# Side-chain substitutions in a minibinder against NrdR

The target was the transcriptional repressor NrdR, or a portion of it: MKCPFCGESETKVIDSRESDEQTRRRRECEKCSKRFTTYEKVENVNIIVLKKDGKKETFDIEKIRKGIEKAAEKRLEKEKIDSIVEVIEQKLRSMETNEIDSKKIGEEVMNQLKKVDKVSYIRFASVYREFTDVDEFKLEVEKLLKKNKGEGK

The starting design was a 93-residue minibinder: GDEYFEKDIKILMALFKVAKKELKTSKDKGIFDRFVEKIKDPEIKEAIKLGLELIKNGGDDELMKKFRKLSYKKPDDIMVVVIELIEFINKAN

Modelled complex:
């Protein structure tokens, strides 16, 4: 890293501190001996959502949060909703592509909700999938039942 | 409000259709009566019975009005119980 005072390319790290979101490094220039601090954080890559109609839009985690809050109204605490939203964002950002089908986003939300609260899951599914008939909704109920039936300890 | 309650009604009707299908294919003909006997809240018990009758009768307006009145205060609780009914039948199969 180039020294901001004299332009020397040789600087050394003399201290490092880690936090959940960034690395703080104290550096010393090997030429002028002046010290400075640098921060390293992961660059957030924009996720593009592929809609059913072929349109693309930028991923907005707050849209997901609002959908979960609505489905889980009076059922889940804010801290639990925050935890679920964080897990979902991390999973979506860990995918090999930055273009994600909107259907897959909804499926991930439903996967997280069914682990926590069946009513919140069903309410989210009914809105997100825009069910027009019982047969589509039956599939979501069967997914819930199949997981509970197949899970032994 | 009313828009959210209408969505809950759609969910409840779908859940009852699933429950009816599972009951129809069940080899245990007394399974519904045994499940219903465990329900302690008389309003929820009545709502479960009306919900299944409503599906059987193809959406009778009077049954729907009565069902809506029973479910308005606690649609969440009714949803939980219908889900439990479906799970109870599936475990018995």
């Amino acid at each position: 890293m180039k020294c901001p005072f004299c332009g020397e390319s040789e600087t050394k790290v003399i201290d490092s501190r880690e936090s959940d979101e960034q690395t703080r490094r104290r550096r010393e220039c090997e030429k002028c001996s002046k010290r400075f601090t640098t921060y390293e954080k992961v660059e957030n890559v924009n996720i593009i959502v592929l809609k059913k109609d072929g349109k693309k839009e930028t991923f907005d985690i707050e849209k997901i949060r609002k959908g979960i809050e609505k489905a889980a109204e009076k059922r889940l605490e804010k801290e639990k909703i925050d935890s679920i939203v964080e897990v979902i964002e991390q999973k979506l950002r860990s995918m090999e592509t930055n273009e994600i089908d909107s259907k897959k986003i909804g499926e991930e939300v439903m996967n997280q909700l069914k682990k926590v609260d069946k009513v919140s899951y069903i309410r989210f599914a009914s809105v997100y999938r825009e069910f027009t008939d019982v047969d589509e909704f039956k599939l979501e109920v069967e997914k819930l039942l199949k997981k509970n039936k197949g899970e032994g300890k | 409000g009313d828009e959210y309650f209408e969505k809950d009604i759609k969910i409840l009707m779908a859940l009852f259709k699933v429950a009816k299908k599972e009951l129809k294919t069940s080899k245990d003909k007394g399974i519904f009566d045994r499940f219903v006997e465990k329900i302690k809240d008389p309003e929820i018990k009545e709502a479960i019975k009306l919900g299944l009758e409503l599906i059987k009768n193809g959406g009778d307006d009077e049954l729907m009005k009565k069902f809506r009145k029973l479910s308005y205060k606690k649609p969440d609780d009714i949803m939980v119980v219908v889900i439990e009914l479906i799970e109870f039948i599936n475990k018995a199969n």

The target's site was mostly helical, with nonpolar V119, I122, V134, F137, V141 and L145 lying among charged residues such as K118, R123, K138 and E142, and a loop running from F131 to D133. The binder met it with helices 1 and 5. All structures and binding effects described here were computed, not measured.

Each candidate was built on and compared with the baseline, the best design up to that point.

## K to I at position 17

The binder's K17, in helix 1, lay against target V134. With I in its place, the design was more likely to bind, by the model, and became the baseline. I17 touched target K138, while binder K10 gained contact with target F137 and a hydrogen bond to the backbone of target T132. Other contacts came and went, so the benefit may have reflected a resettling of the interface more than the isoleucine itself.

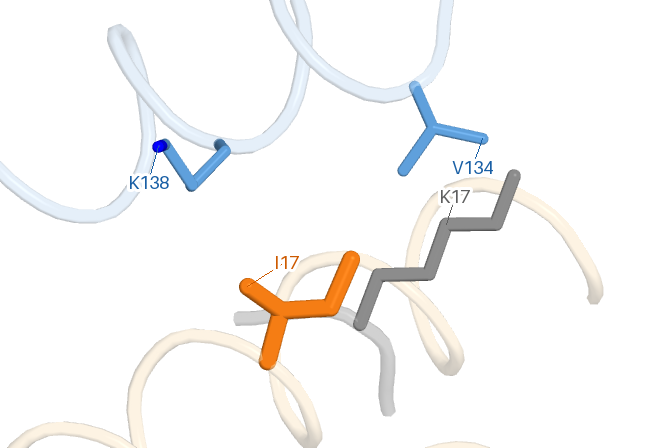
K to I at position 17 beside target V134 and K138, with the old side chain gray, the new one orange and target residues blue. Each close-up shows one of several predicted models, with close polar atoms joined by dashes; some don't hold up in repeat predictions, and the text doesn't count them.

## A to W at position 14

The small A14 of binder helix 1 touched target F137 and K138. Tryptophan was predicted to be beneficial and was carried forward. The binder shifted, and W14 spread across target F131, T132, D133, V134 and F137, while binder K10 lost its new contacts. The broad indole ring probably covered loop and helix surface beyond the reach of a methyl group.

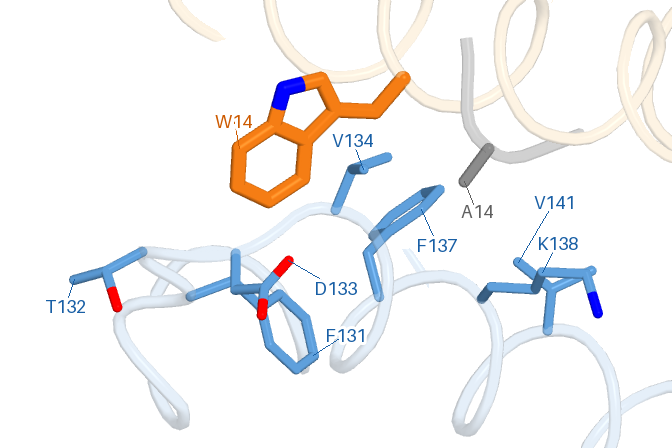
A to W at position 14, with target F131 to V134, F137, K138 and V141.

## W to L at position 14

Leucine next replaced the binder's W14, which spanned the target's loop, V134 and F137. The predicted effect was strongly deleterious, and W14 stayed. The binder moved again, and L14 reached only target F137. Nonpolar character alone was evidently insufficient, and the size and flat face of tryptophan seemed to matter.

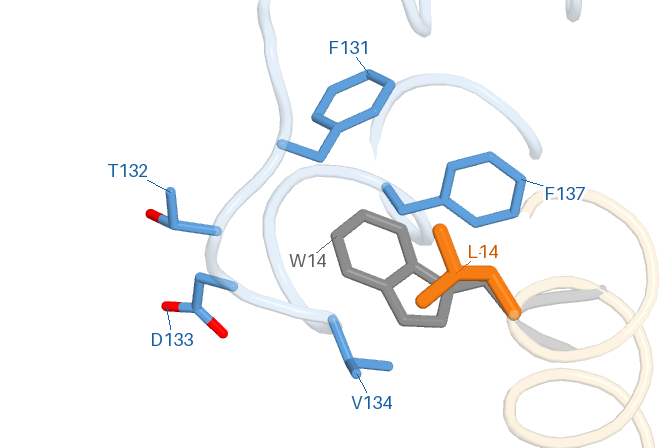
W to L at position 14, with target F131 to V134 and F137.

## I to R at position 83

In binder helix 5, I83 rested against target K118. The arginine candidate was far less likely to bind, by the model, and was discarded. It could not be placed reliably on the target, so its contacts were unknown. A long, positive side chain would plausibly be unwelcome beside a lysine and nonpolar surface.

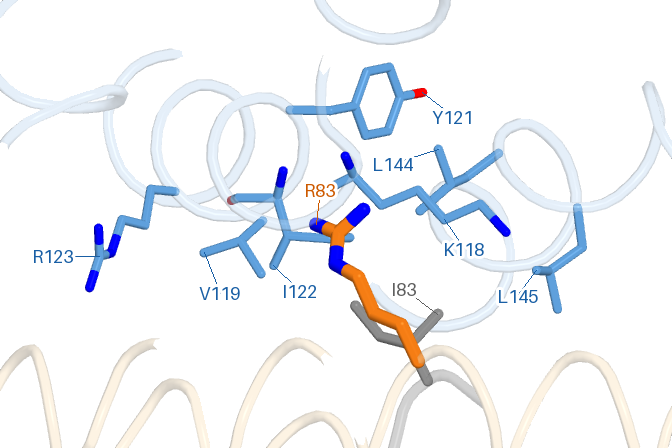
I to R at position 83, laid onto the earlier design's pose, near target K118, V119, I122 and L145.

## E to K at position 87

The binder's E87, also in helix 5, formed a salt bridge with target K118 and touched target L145. Reversing its charge was predicted to be deleterious, so E87 remained. K87 still met L145 but put a positive charge close to K118. Exchanging attraction for repulsion was the likely cost.

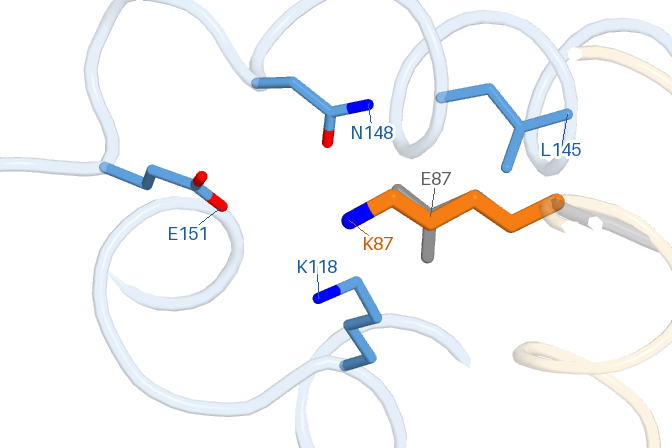
E to K at position 87, near target K118 and L145.

## K to R at position 7

K7, in binder helix 1, had no consistent partner on the target. Arginine was neutral in the prediction and was not adopted. R7 made a hydrogen bond to the backbone of target K70 but also lay against the like-charged target R123. The two effects may have cancelled.

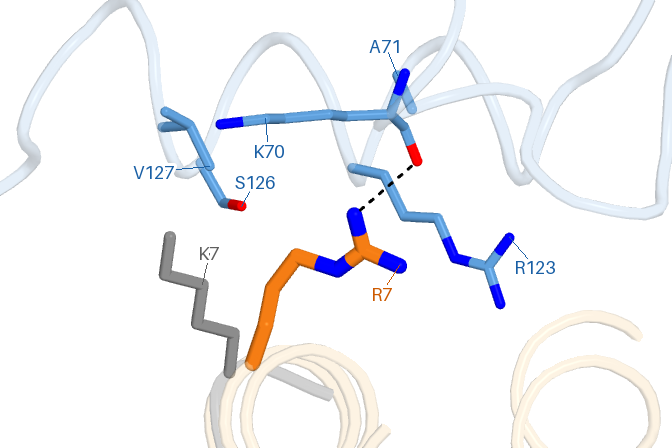
K to R at position 7, near target K70, R123, S126 and V127.

## N to Q at position 90

The binder's N90, in helix 5, only grazed target L145. Glutamine left the design about as likely to bind, by the model, and the baseline stood. Q90 brushed target E142 and L145, suggesting that a slightly longer amide still buried little surface.

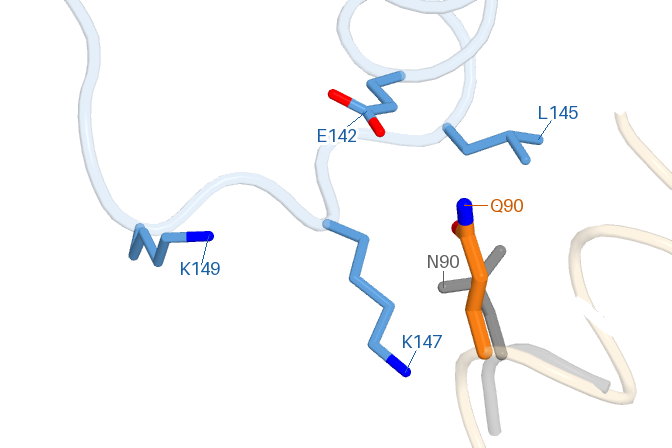
N to Q at position 90, near target E142 and L145.

## K to R at position 21

K21 of binder helix 1 formed a salt bridge with target D135. The arginine substitution was predicted to be neutral and was set aside. R21 made the same bridge, so either positive side chain appeared to serve.

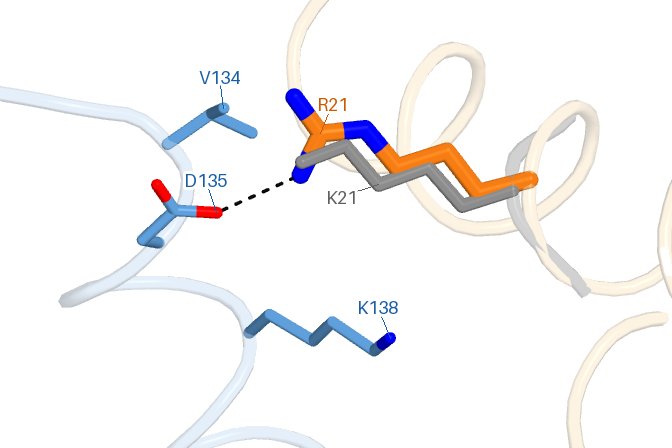
K to R at position 21, with target V134, D135 and K138.

## I to H at position 11

The binder's I11, in helix 1, sat against target R123 and S126. With histidine there, binding was less likely, by the model, and I11 was retained. H11 kept those neighbors, reached target I122 and hydrogen-bonded to S126, so lost contacts did not explain the result. Partly burying a polar ring may have cost more than the bond repaid.

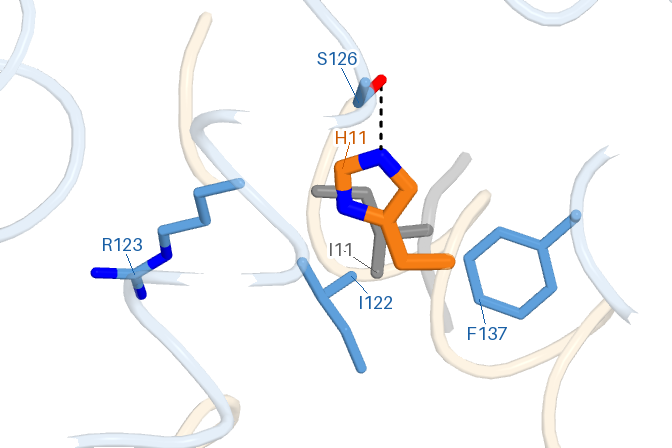
I to H at position 11, with target I122, R123, S126 and F137.

## I to L at position 83 and N to Y at position 90

Two substitutions were made together in binder helix 5, where I83 touched target K118 and N90 lay at the fringe of target L145. The pair was predicted to be beneficial and gave the new baseline. L83 kept the K118 contact, and Y90 settled against target E142 and L145. The aromatic ring offered a plausible source of added packing, but neither substitution was tested alone, so the credit could not be divided.

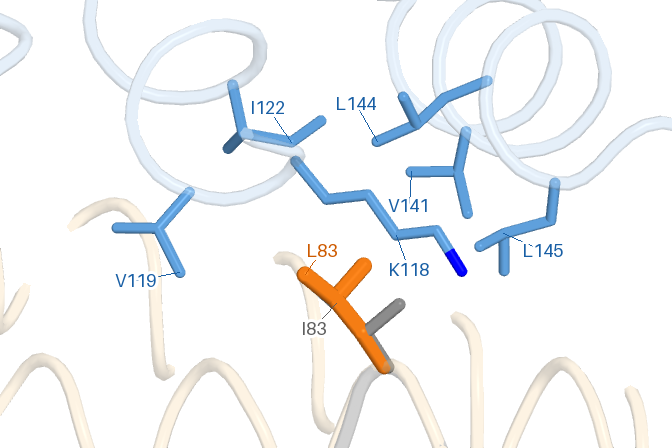
I to L at position 83, with target K118, V119, I122, V141, L144 and L145.

## P to A at position 75

P75, in binder helix 5, made no lasting contact with the target. Alanine had a neutral predicted effect and was not kept. A75 likewise found no partner, as expected of a position off the interface. The neighboring binder D76 gained a salt bridge with target R123, without evident benefit.

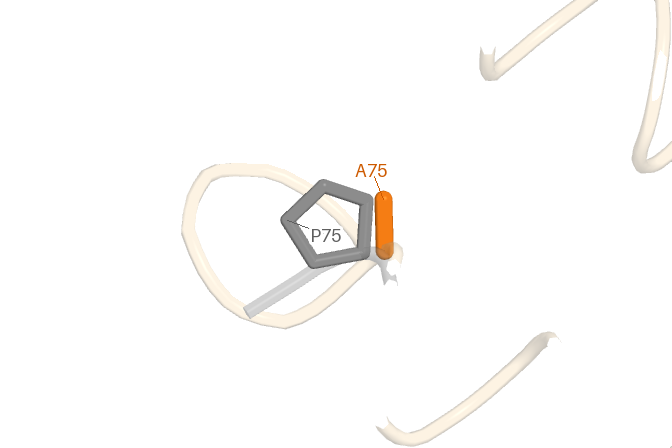
P to A at position 75, with no target residue close enough to be drawn.

## Y to E at position 4

The binder's Y4, in helix 1, leaned on target K70. By the model, the glutamate candidate was about equally likely to bind, and Y4 stayed. E4 formed a salt bridge with the same lysine. Ring packing and charge pairing were apparently of similar worth there.

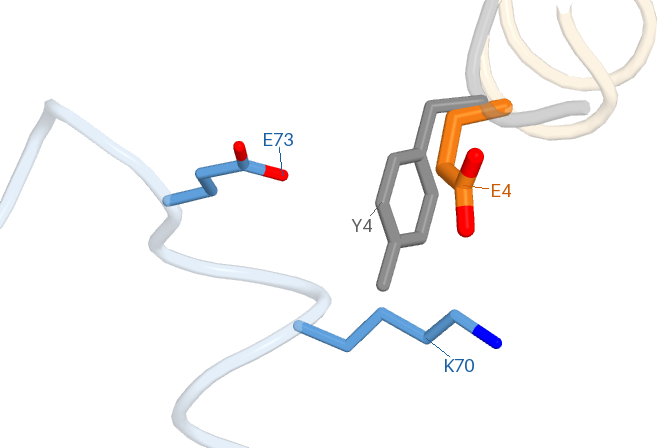
Y to E at position 4, with target K70 and E73.

## V to E at position 18 and I to V at position 86

V18 of binder helix 1 touched target F137 and K138, and I86 of binder helix 5 touched target V141 and L145. Substituting both was predicted to be deleterious, and the baseline was unchanged. E18 lost F137 and brought a negative charge near target E142, V86 lost V141, and binder E22 lost its salt bridge with K138. Either repulsion or thinner nonpolar packing could have contributed, and this candidate alone could not separate them.

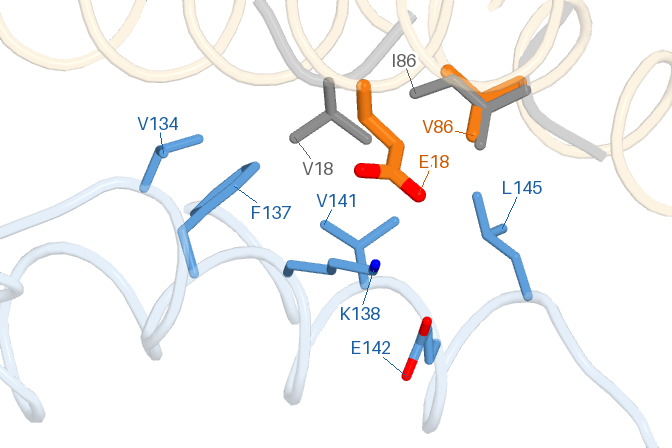
V to E at position 18 and I to V at position 86, with target F137, K138, V141, E142 and L145.

## M to I at position 79

In binder helix 5, M79 lay on target V119. The prediction for isoleucine was neutral, and methionine was kept. I79 met the same valine, which seemed to accept either a flexible or a branched nonpolar partner.

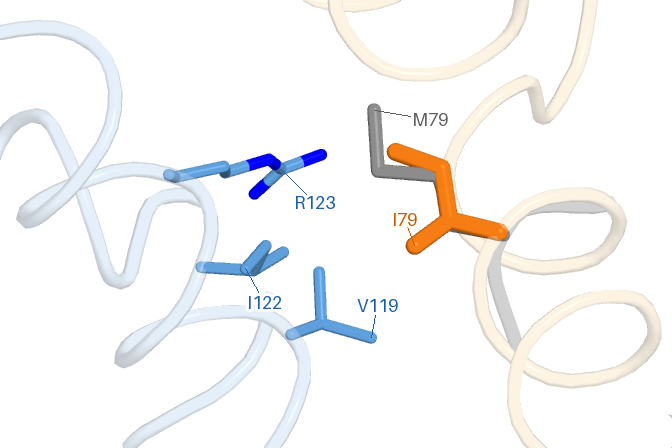
M to I at position 79, with target V119, I122 and R123.

## I to V at position 86

The binder's I86, which contacted target V141 and L145, was now shortened on its own. The design was no more or less likely to bind, by the model, and the substitution was dropped. V86 kept only L145, but binder L15 picked up V141, perhaps compensating. This pointed to E18 as the likelier cause of the earlier double substitution's loss, although a joint effect remained possible.

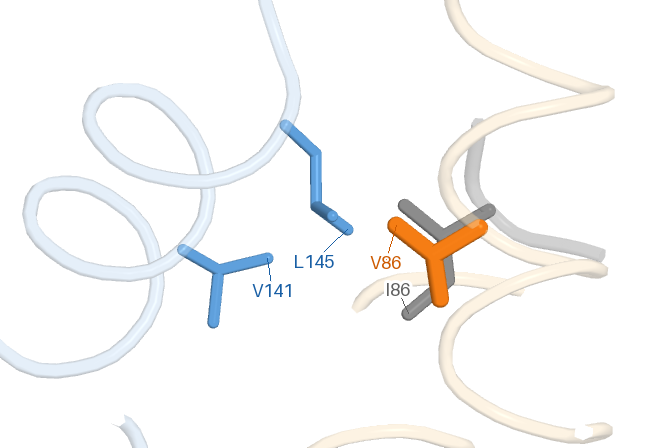
I to V at position 86, with target V141 and L145.

## Y to W at position 90

The binder's Y90 lay against target E142 and L145. Tryptophan was predicted to be neutral, so tyrosine remained. W90 also reached target V141, while binder L83 traded target K118 for L144. The larger ring seemed to rearrange the packing without improving it.

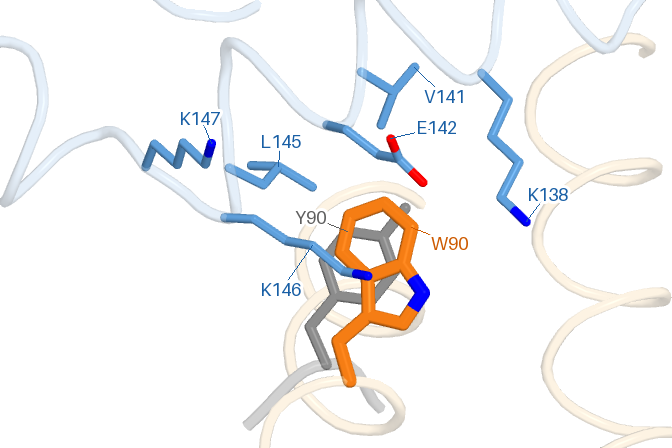
Y to W at position 90, near target V141, E142 and L145.

## I to K at position 17

The binder's I17, by now resting on target V134, was returned to the original lysine. The reversal was neutral by prediction and was not adopted. K17 touched V134 too, presumably through its hydrocarbon stem. The early advantage of isoleucine thus appeared to depend on context, and may have faded when W14 shifted the binder.

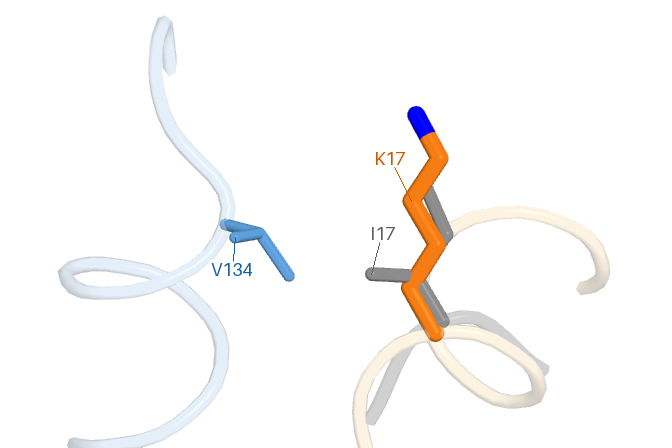
I to K at position 17, beside target V134.

## The final design

The best design carried A to W at position 14, K to I at position 17, I to L at position 83 and N to Y at position 90: GDEYFEKDIKILMWLFIVAKKELKTSKDKGIFDRFVEKIKDPEIKEAIKLGLELIKNGGDDELMKKFRKLSYKKPDDIMVVVLELIEFIYKAN

By the model, it was far more likely to bind than the starting design, and its interface was predicted with confidence.

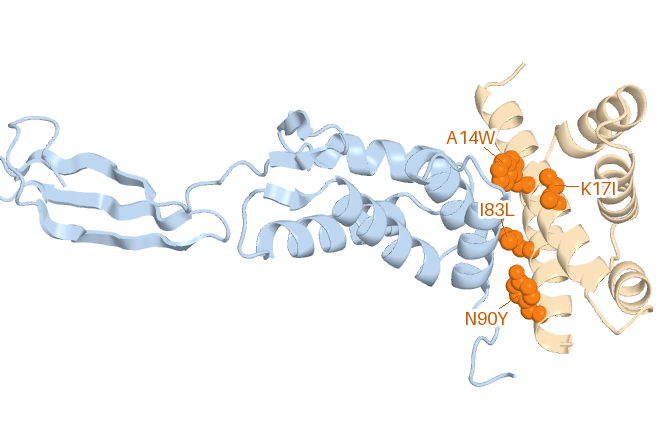
The final complex, with the target pale blue, the binder pale orange and the side chains that differ from the start as orange spheres.

## What the target asked of a binder

On binder helix 1, the predictions favored a large aromatic residue at position 14, covering target D133, V134 and F137, where both alanine and leucine fell short. They favored a nonpolar side chain at position 11, against target R123 and S126, and probably at position 18, against target F137 and K138. Binder L15 added contact with F137, and binder D8 and E22 paired with target R123 and K138, though these were never varied.

On binder helix 5, they favored an aliphatic residue at position 83 and an acid at position 87, both facing target K118. An aromatic residue at position 90, over target E142 and L145, belonged to the best design, although its benefit was seen only together with L83. Binder positions 79 and 86 tolerated the modest nonpolar exchanges tried, and positions 4, 7, 21, 75 and eventually 17 were also permissive.

The predictions argued against positive charge near target K118, against histidine at binder position 11 and, less certainly, against an acid at binder position 18, near target E142. An extra hydrogen bond or salt bridge did not by itself make predicted binding more likely.